Mutational analysis of a minibinder against a Sphingobacterium inclusion body protein

The surface that the binder covered on its target, an inclusion body protein from Sphingobacterium, consisted of one face of a helix, the N-terminal segment and a loop bearing aromatic side chains. The binder was a helical miniprotein of 63 residues.

Target sequence: MTKFLMPITPILRLGFRQVKSDRMTPTNVALRQNIDKAVIGTYPNFELDYSKIEISSGSFIGGGATGISASLGLLSINWDVTLNTLYQSKADDQVIILLYQPTANEFMTAPTPPMRADGAIDITIPDHLLGAKGHVWIFFADRKGSKVSGSTYLGEVDLL

Starting binder sequence: MSEEVIEELEEKLEDLYDYLEENGVEDIEEIMDMLEDIIYEIEDNEEMLNKFYKLYYGIKLLL

Co-folded model of the target and the binder:
């Protein structure tokens, strides 16, 4: 089946909503951007650099300083809750988090997107992913989903 | 550009189309255009050949 972008189409529909495109789906917009930015190497050896993958593009303000850790079967993420009136950020903005485990080729999101004002979330790691490494991204959207931030790669984390 | 290179690239395009169709990818024609637009510029240009394969393998890595 598809590798990376097709399984997360709902996230890409939100994350690339602000990108002006002529007759392209959000997934194909994400494809073009990520081939350019995240596919590295030269023929015949190409690979993905997960740190360069973007799952959103837009003008909205993100979460500033962010933190990530994993312990006791929980993936813990925190961000800056400070609002910026210039960008009209709000306490009830959505926080979108994506975990990808490459060996299992599995994606996880928060069951319910946290709000910006929450400042943190703990996501339960399924038992079969414990001991593996995962990649994590975060981005922010207003409550209506009409504006999005760019995405931030939070790094590779040991899922403990 | 030799006939062998052209045939190889056409085979890659056919393989890519089948791959996209098998995986239920939307807007296959837009994706195929990315490669077809440059295939005629490849005439012994190693940079453009690398660009073709970056698109080809990149699509398979991401989709």

The binder's third helix lay against target Leu31, Ile35, Tyr43, Phe46 and Leu48, while its second helix reached target Asn28 and Arg32. Each step introduced mutations into the template, meaning the best binder so far. All structures and binding changes were computed, and none was checked by experiment.

The first variant, Gly24Val/Tyr53Trp/Lys60Asp, was predicted to be strongly affinity-lowering. In the template, Tyr53 rested on target Tyr43, Gly24 grazed target Met6 and Lys60 had no stable partner. The variant could not be placed reliably on the target, so its contacts offered no explanation.

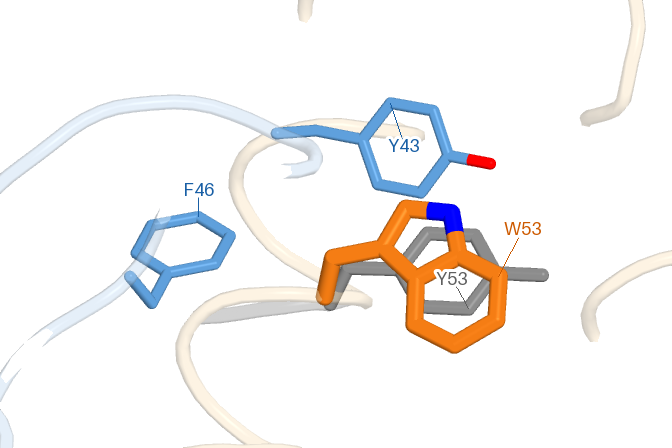
Tyr53Trp near target Tyr43 and Phe46, with the old side chain in gray, the new one in orange and target residues in blue. These views use one predicted model apiece and draw its polar contacts as dashes; the description keeps to bonds found in a majority of the models.

The modeled complex suggested that Lys54Val with Leu61Tyr greatly loosened binding. Lys54 had spanned target Ile35, Val39 and Phe46, whereas valine reached only Val39. Tyr61 kept target Leu48 but left Phe46 and Glu47 for Met1 and Phe4, and the binder shifted. Reduced coverage of the hydrophobic patch around target Phe46 was a plausible cause.

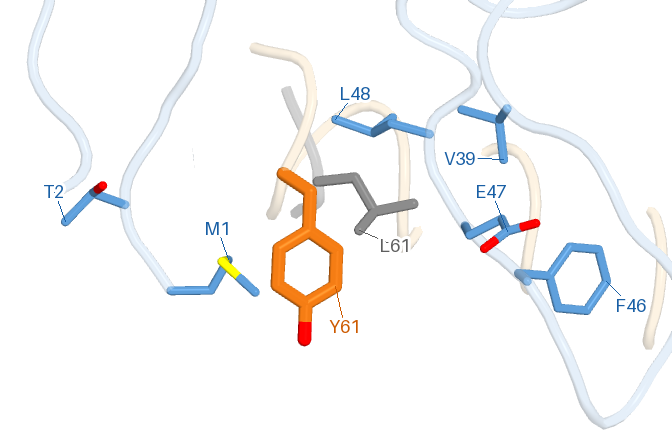
Leu61Tyr with target Met1, Phe46, Glu47 and Leu48.

The Lys54Gly and Lys60Trp substitutions reduced predicted affinity. Lacking a side chain, Gly54 lost target Ile35 and only brushed Val39 and Phe46; glycine also tends to destabilize helices. Trp60 found target Met1, which apparently did not compensate.

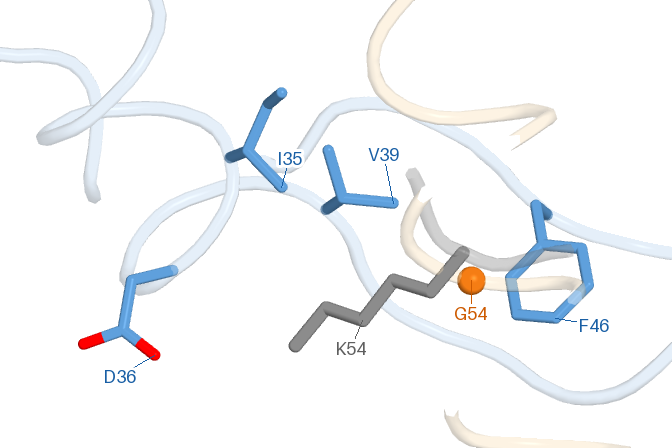
Lys54Gly opposite target Ile35, Val39 and Phe46.

Variant Asn23Leu/Ile59Met/Lys60Asp was computed to be sharply affinity-lowering. Ile59 had touched target Leu31, and Asn23 had skimmed target Met1 and Met6, but no dependable complex emerged for comparison. Lys60Asp was shared with the first step, making aspartate there suspect, although it was never tested alone.

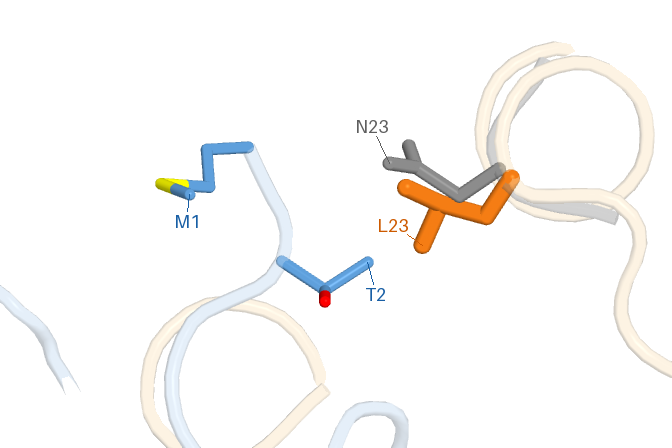
Asn23Leu beside target Met1 and Thr2.

Modeling indicated that Asn23Leu with Leu61Ser tightened binding, and this variant became the template. Leu23 turned a marginal contact with target Met6 into hydrophobic packing, joined by binder Val25. Ser61 retained target Leu48 but gave up Phe46 and Glu47. The gain around target Met6 may have outweighed that loss, though the two effects were not separated.

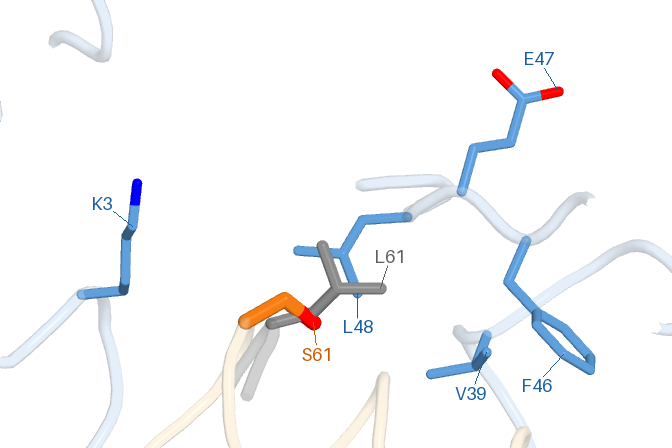
Leu61Ser facing target Phe46, Glu47 and Leu48.

The Lys54Arg and Leu63Pro substitutions greatly reduced predicted affinity. Lys54 had covered target Ile35, Val39 and Phe46, while Leu63 had contacted target Met6 and Leu31 and shared a backbone hydrogen bond with Met6. The variant had no reliable binding mode. Proline, which restricts the backbone and lacks an amide hydrogen, may have disrupted that pairing, but arginine could also have contributed.

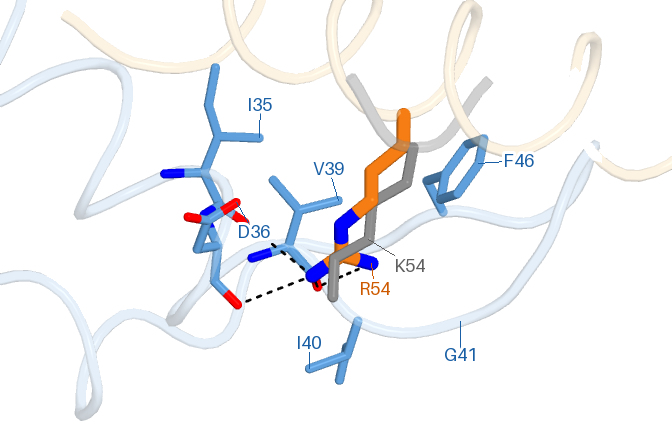
Lys54Arg with target Ile35, Asp36, Val39 and Phe46.

The predictions classed Asp27Thr/Tyr53Glu as strongly affinity-lowering. Thr27 lost the faint contacts of aspartate with target Thr25 and Asn28. Glu53 still lay against target Tyr43 and Phe46, but the binder moved, and its Ile31 left target Asn28 and Leu31. A carboxylate probably suited the aromatic patch less well than a ring did.

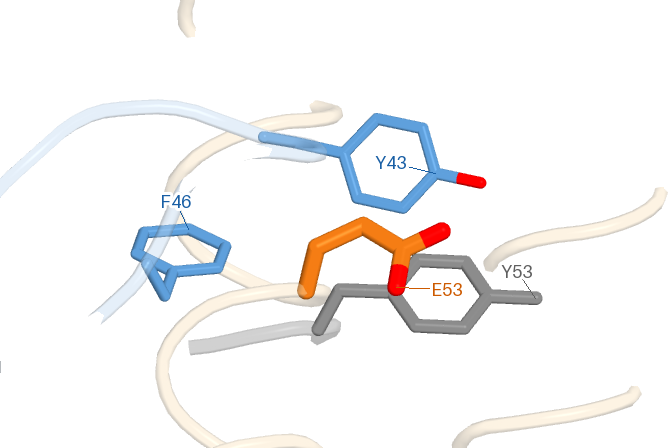
Tyr53Glu next to target Tyr43 and Phe46.

The modeled complex suggested that Glu30Gln with Leu55Tyr tightened binding, and both mutations were carried forward. Glu30 had simply rested on target Met24; glutamine added hydrogen bonds to target Asn28 and the backbone of Arg23 and Thr25. Tyr55 preserved the leucine's contact with target Ile35 and hydrogen-bonded to Asp36, which binder Lys54 now also engaged. Both new side chains supplied hydrogen-bond donors without sacrificing packing, a likely basis for their joint benefit.

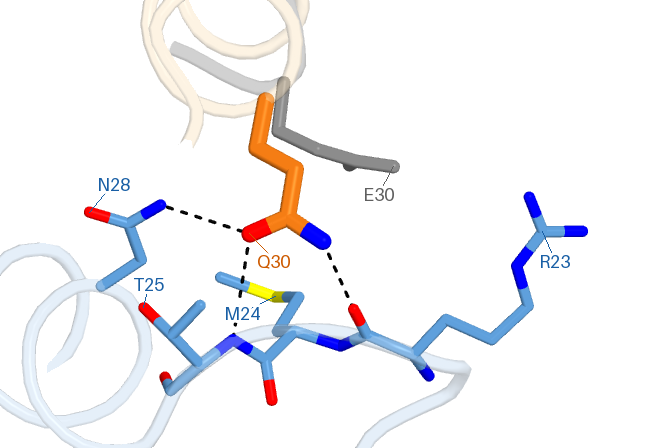
Glu30Gln among target Arg23, Met24, Thr25 and Asn28.

Together, the Leu23Arg, Asn50Gln and Ser61Leu substitutions enhanced predicted affinity and entered the template. The restored Leu61 regained target Phe46 and Glu47, and Gln50 maintained the hydrogen bond to the backbone of target Tyr43. Arg23 gave up packing against target Lys3 and Met6 and placed a like charge near Lys3. Renewed burial of the target's loop may have more than covered that cost.

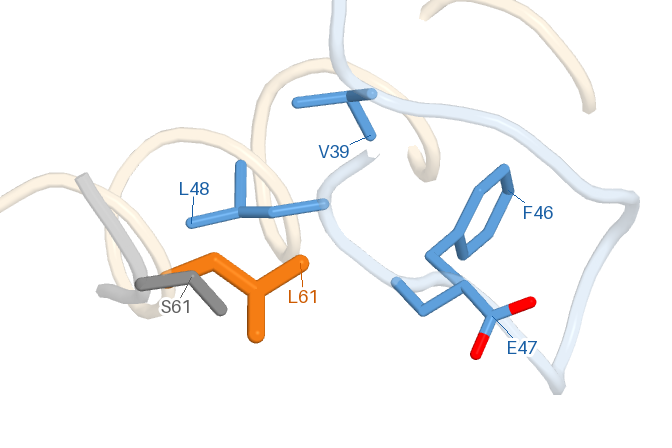
Ser61Leu facing target Val39, Phe46, Glu47 and Leu48.

Variant Gln30Trp/Ile31Tyr/Lys60Ile was predicted to be affinity-lowering. Trp30 lay across target Met24, Asn28 and Arg32 without the glutamine's hydrogen bonds, and Ile60 lost a backbone hydrogen bond to target Lys3. Tyr31 kept the isoleucine's partners and added a hydrogen bond to target Asn28. Aromatic bulk seemed a poor exchange for the existing polar network.

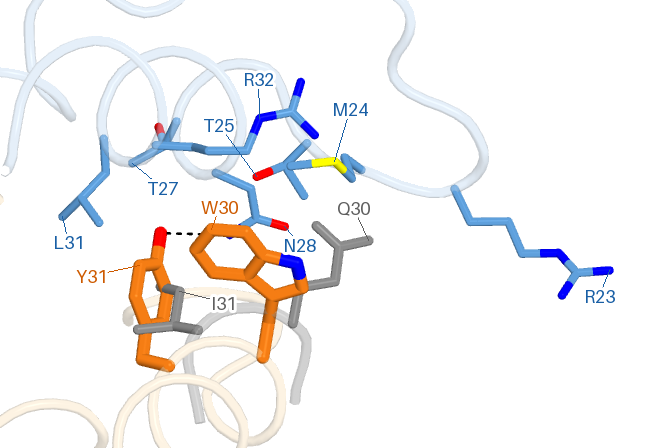
Gln30Trp and Ile31Tyr with target Met24, Asn28, Leu31 and Arg32.

In the model, Asp27Ile, Leu61Phe and Leu62Ala together loosened binding greatly. Leu62 had nestled among target Leu5, Leu31, Asn34, Ile35 and Leu48, of which alanine reached only Leu5. Phe61 exchanged target Leu48 for Val39, and Ile27 lost target Thr25 and a backbone hydrogen bond to Asn28. An underfilled pocket and weakened polar contacts could both have mattered.

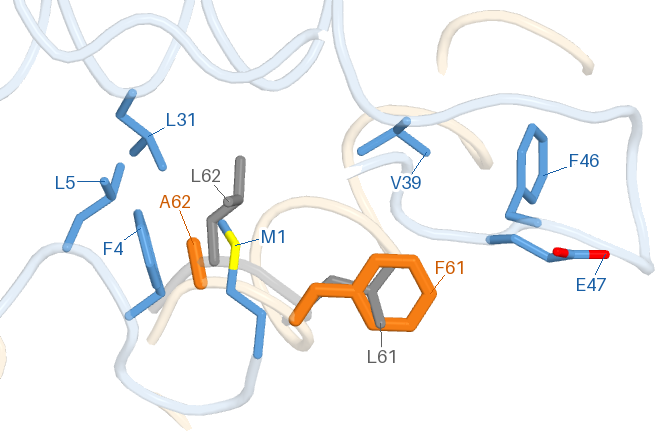
Leu62Ala and Leu61Phe with target Leu5, Leu31, Val39 and Phe46.

The Ile31Leu, Tyr57Ile and Leu61Glu substitutions sharply reduced computed affinity. Binder positions 31 and 57 kept their partners, but Glu61 withdrew from target Phe46, Glu47 and Leu48 and scarcely reached Lys3 and Phe4. A negative charge was presumably ill suited to a hydrophobic site bordered by target Glu47.

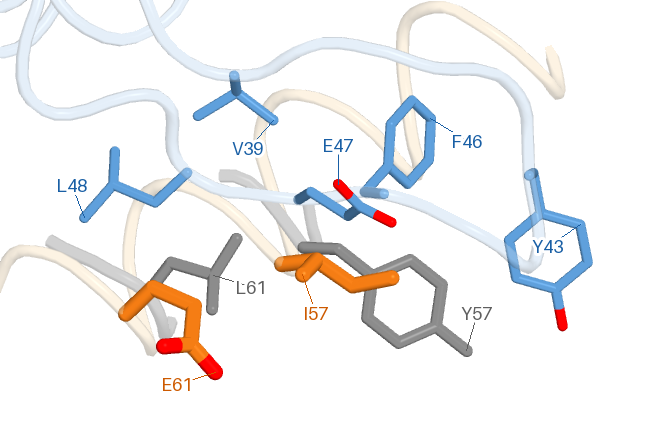
Leu61Glu and Tyr57Ile with target Tyr43, Phe46, Glu47 and Leu48.

Variant Tyr53Arg/Gly58Ala was modeled as strongly affinity-lowering. Arg53 contacted target Phe46 as well as Tyr43, and Ala58 pressed on target Val39, which glycine had only grazed. The binder shifted, and its Asp27 and Gln30 lost hydrogen bonds. Even a methyl group may have crowded this close approach, although its effect was not isolated.

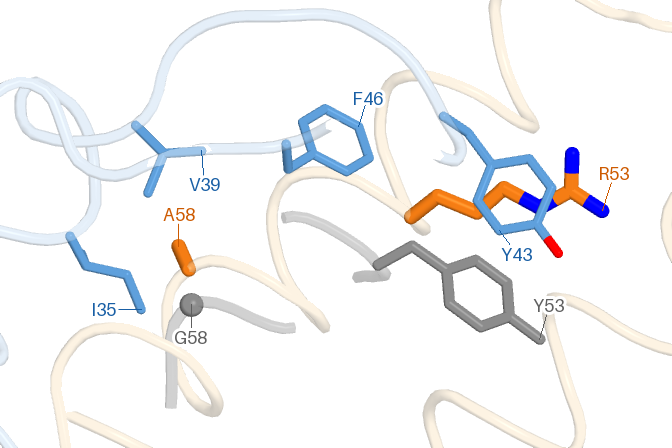
Tyr53Arg and Gly58Ala near target Ile35, Val39, Tyr43 and Phe46.

The modeled complex suggested much looser binding for Gln30Glu/Ile31Val/Tyr55Met than for the template. Glu30 retained only target Met24, Val31 only target Leu31, and Met55 only target Ile35. The hydrogen bonds of binder Gln30 and Tyr55 disappeared, consistent with a preference for donors at those positions.

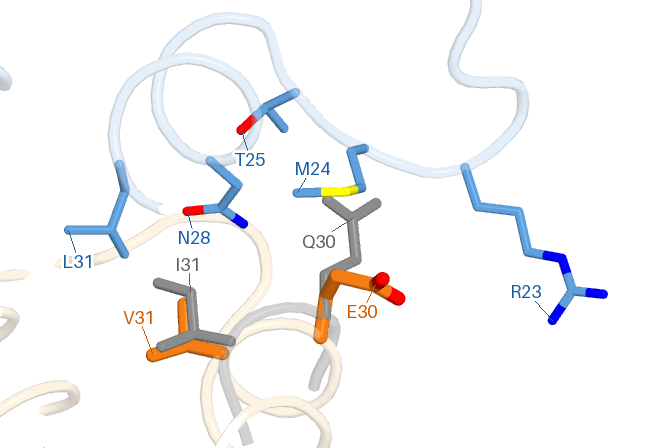
Gln30Glu and Ile31Val with target Arg23, Met24, Thr25, Asn28 and Leu31.

The Met34Arg and Leu62Val substitutions greatly reduced predicted affinity. Met34 had leaned on target Asn28 and Arg32, whereas arginine brought a like charge next to Arg32. Val62 preserved the backbone hydrogen bonds to target Phe4 and Leu5 but fell short of Leu31, Asn34 and Ile35. Repulsion and lost packing were both plausible causes.

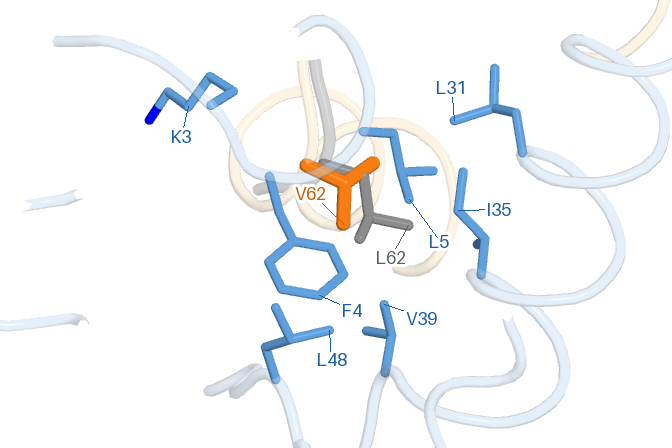
Leu62Val among target Phe4, Leu5, Leu31, Ile35 and Leu48.

Variant Met34Phe/Tyr53Phe/Tyr55Leu was computed to be severely affinity-lowering. Met34 had contacted target Asn28 and Arg32, Tyr53 target Tyr43, and Tyr55 target Arg32, Ile35 and Asp36. Leucine could not supply the side-chain hydrogen bond to target Asp36, but without a credible complex the cause remained unresolved.

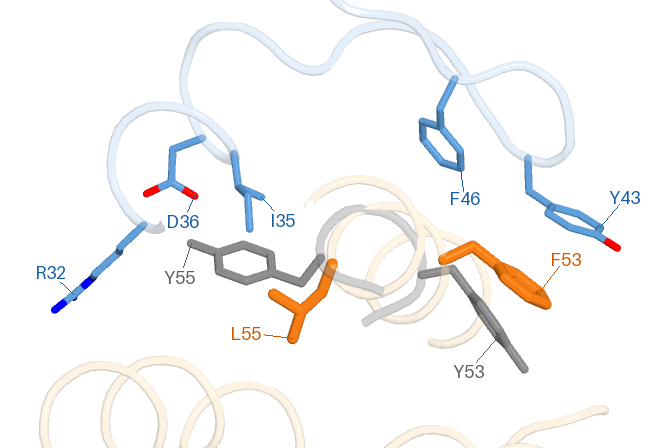
Tyr55Leu and Tyr53Phe with target Arg32, Ile35, Asp36 and Tyr43.

Modeling indicated that Tyr53Ser with Leu62Val loosened binding greatly. Ser53 stayed against target Tyr43 and also met Phe46, though with no ring to offer. Val62 again lost target Leu31, Asn34 and Ile35. This repetition alongside a different mutation strengthened the inference that valine was too short for the pocket.

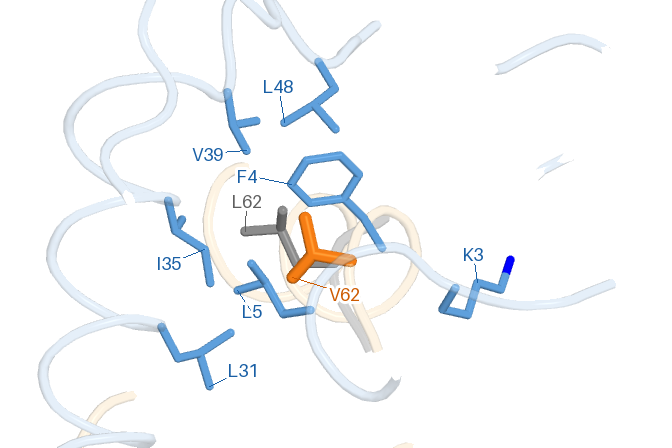
Leu62Val beside target Leu5, Leu31, Ile35 and Leu48.

The Val5Thr and Tyr55Leu substitutions sharply reduced predicted affinity. Binder position 5 had no persistent target contact before or after. Leu55 kept target Ile35 but lost Arg32 and Asp36, including the hydrogen bond. This pointed to the missing tyrosine, although an effect of threonine on the binder's first helix could not be excluded.

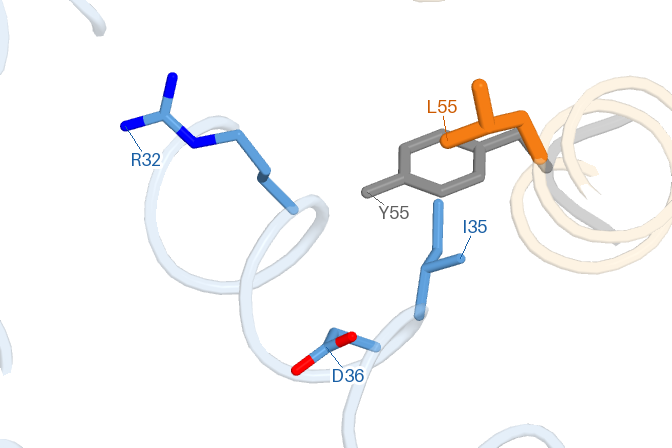
Tyr55Leu opposite target Arg32, Ile35 and Asp36.

Variant Lys54Trp/Leu62Trp was predicted to be strongly affinity-lowering. Trp54 retained target Val39 and Phe46 and hydrogen-bonded to the backbone of Ile35, but lost Asp36. Trp62 lay against target Ala30, Leu31 and Asn34, and its backbone no longer paired with target Phe4 and Leu5. The indole was probably too large to sit as leucine had.

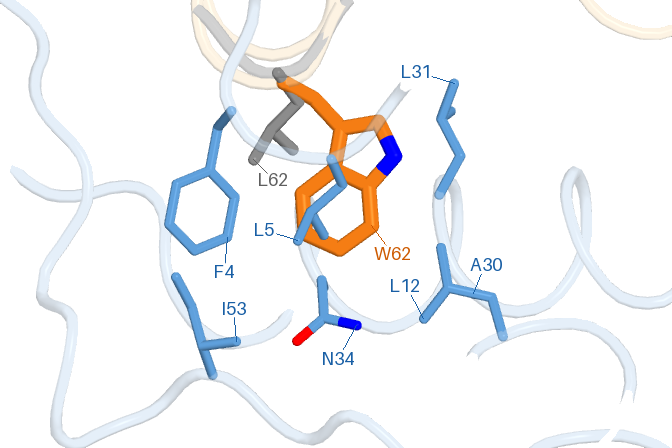
Leu62Trp with target Phe4, Leu5, Ala30, Leu31 and Asn34.

The best design overall was the template produced by the ninth step. It carried Asn23Arg, Glu30Gln, Asn50Gln and Leu55Tyr, with Leu61 restored, and was predicted to bind far better than the starting design, through a confidently modeled interface.

Final binder sequence: MSEEVIEELEEKLEDLYDYLEERGVEDIEQIMDMLEDIIYEIEDNEEMLQKFYKYYYGIKLLL

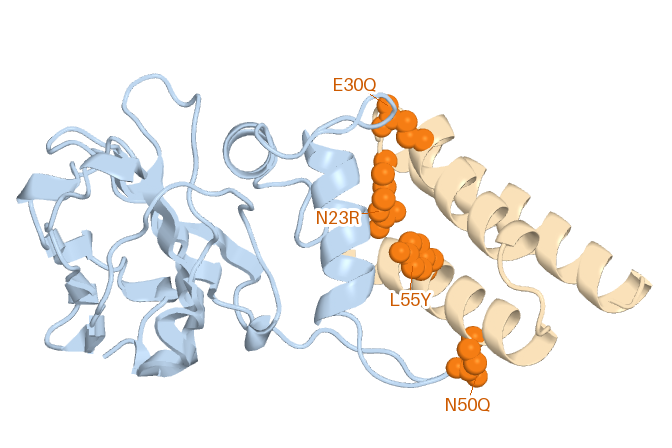
The whole final complex, with the target in pale blue, the binder in pale orange and side chains that differ from the start as orange spheres.

Because mutations were tested in groups, the preferences of individual positions remained inferences. The predictions favored a closely fitted, largely hydrophobic third helix. Binder Leu62 filled the pocket between target Leu5, Leu31, Ile35 and Leu48 while pairing with the target's N-terminal backbone. Leucine at binder position 61 covered target Phe46 and Leu48, although serine was tolerated in one combination. The long side chain of binder Lys54 spanned target Ile35, Val39 and Phe46, the rings of binder Tyr53 and Tyr57 met target Tyr43, and binder Gly58 left room for a close approach.

Around this core, the predictions favored side chains that both packed and donated hydrogen bonds: glutamine at binder position 30, for target Arg23, Thr25 and Asn28, and tyrosine at position 55, for target Asp36. They disfavored variants that removed these donors, shrank or enlarged binder Leu62, or replaced binder Lys54. They also disfavored combinations with acidic residues at binder positions 53, 60 or 61, proline at position 63, or arginine at position 34, opposite target Arg32.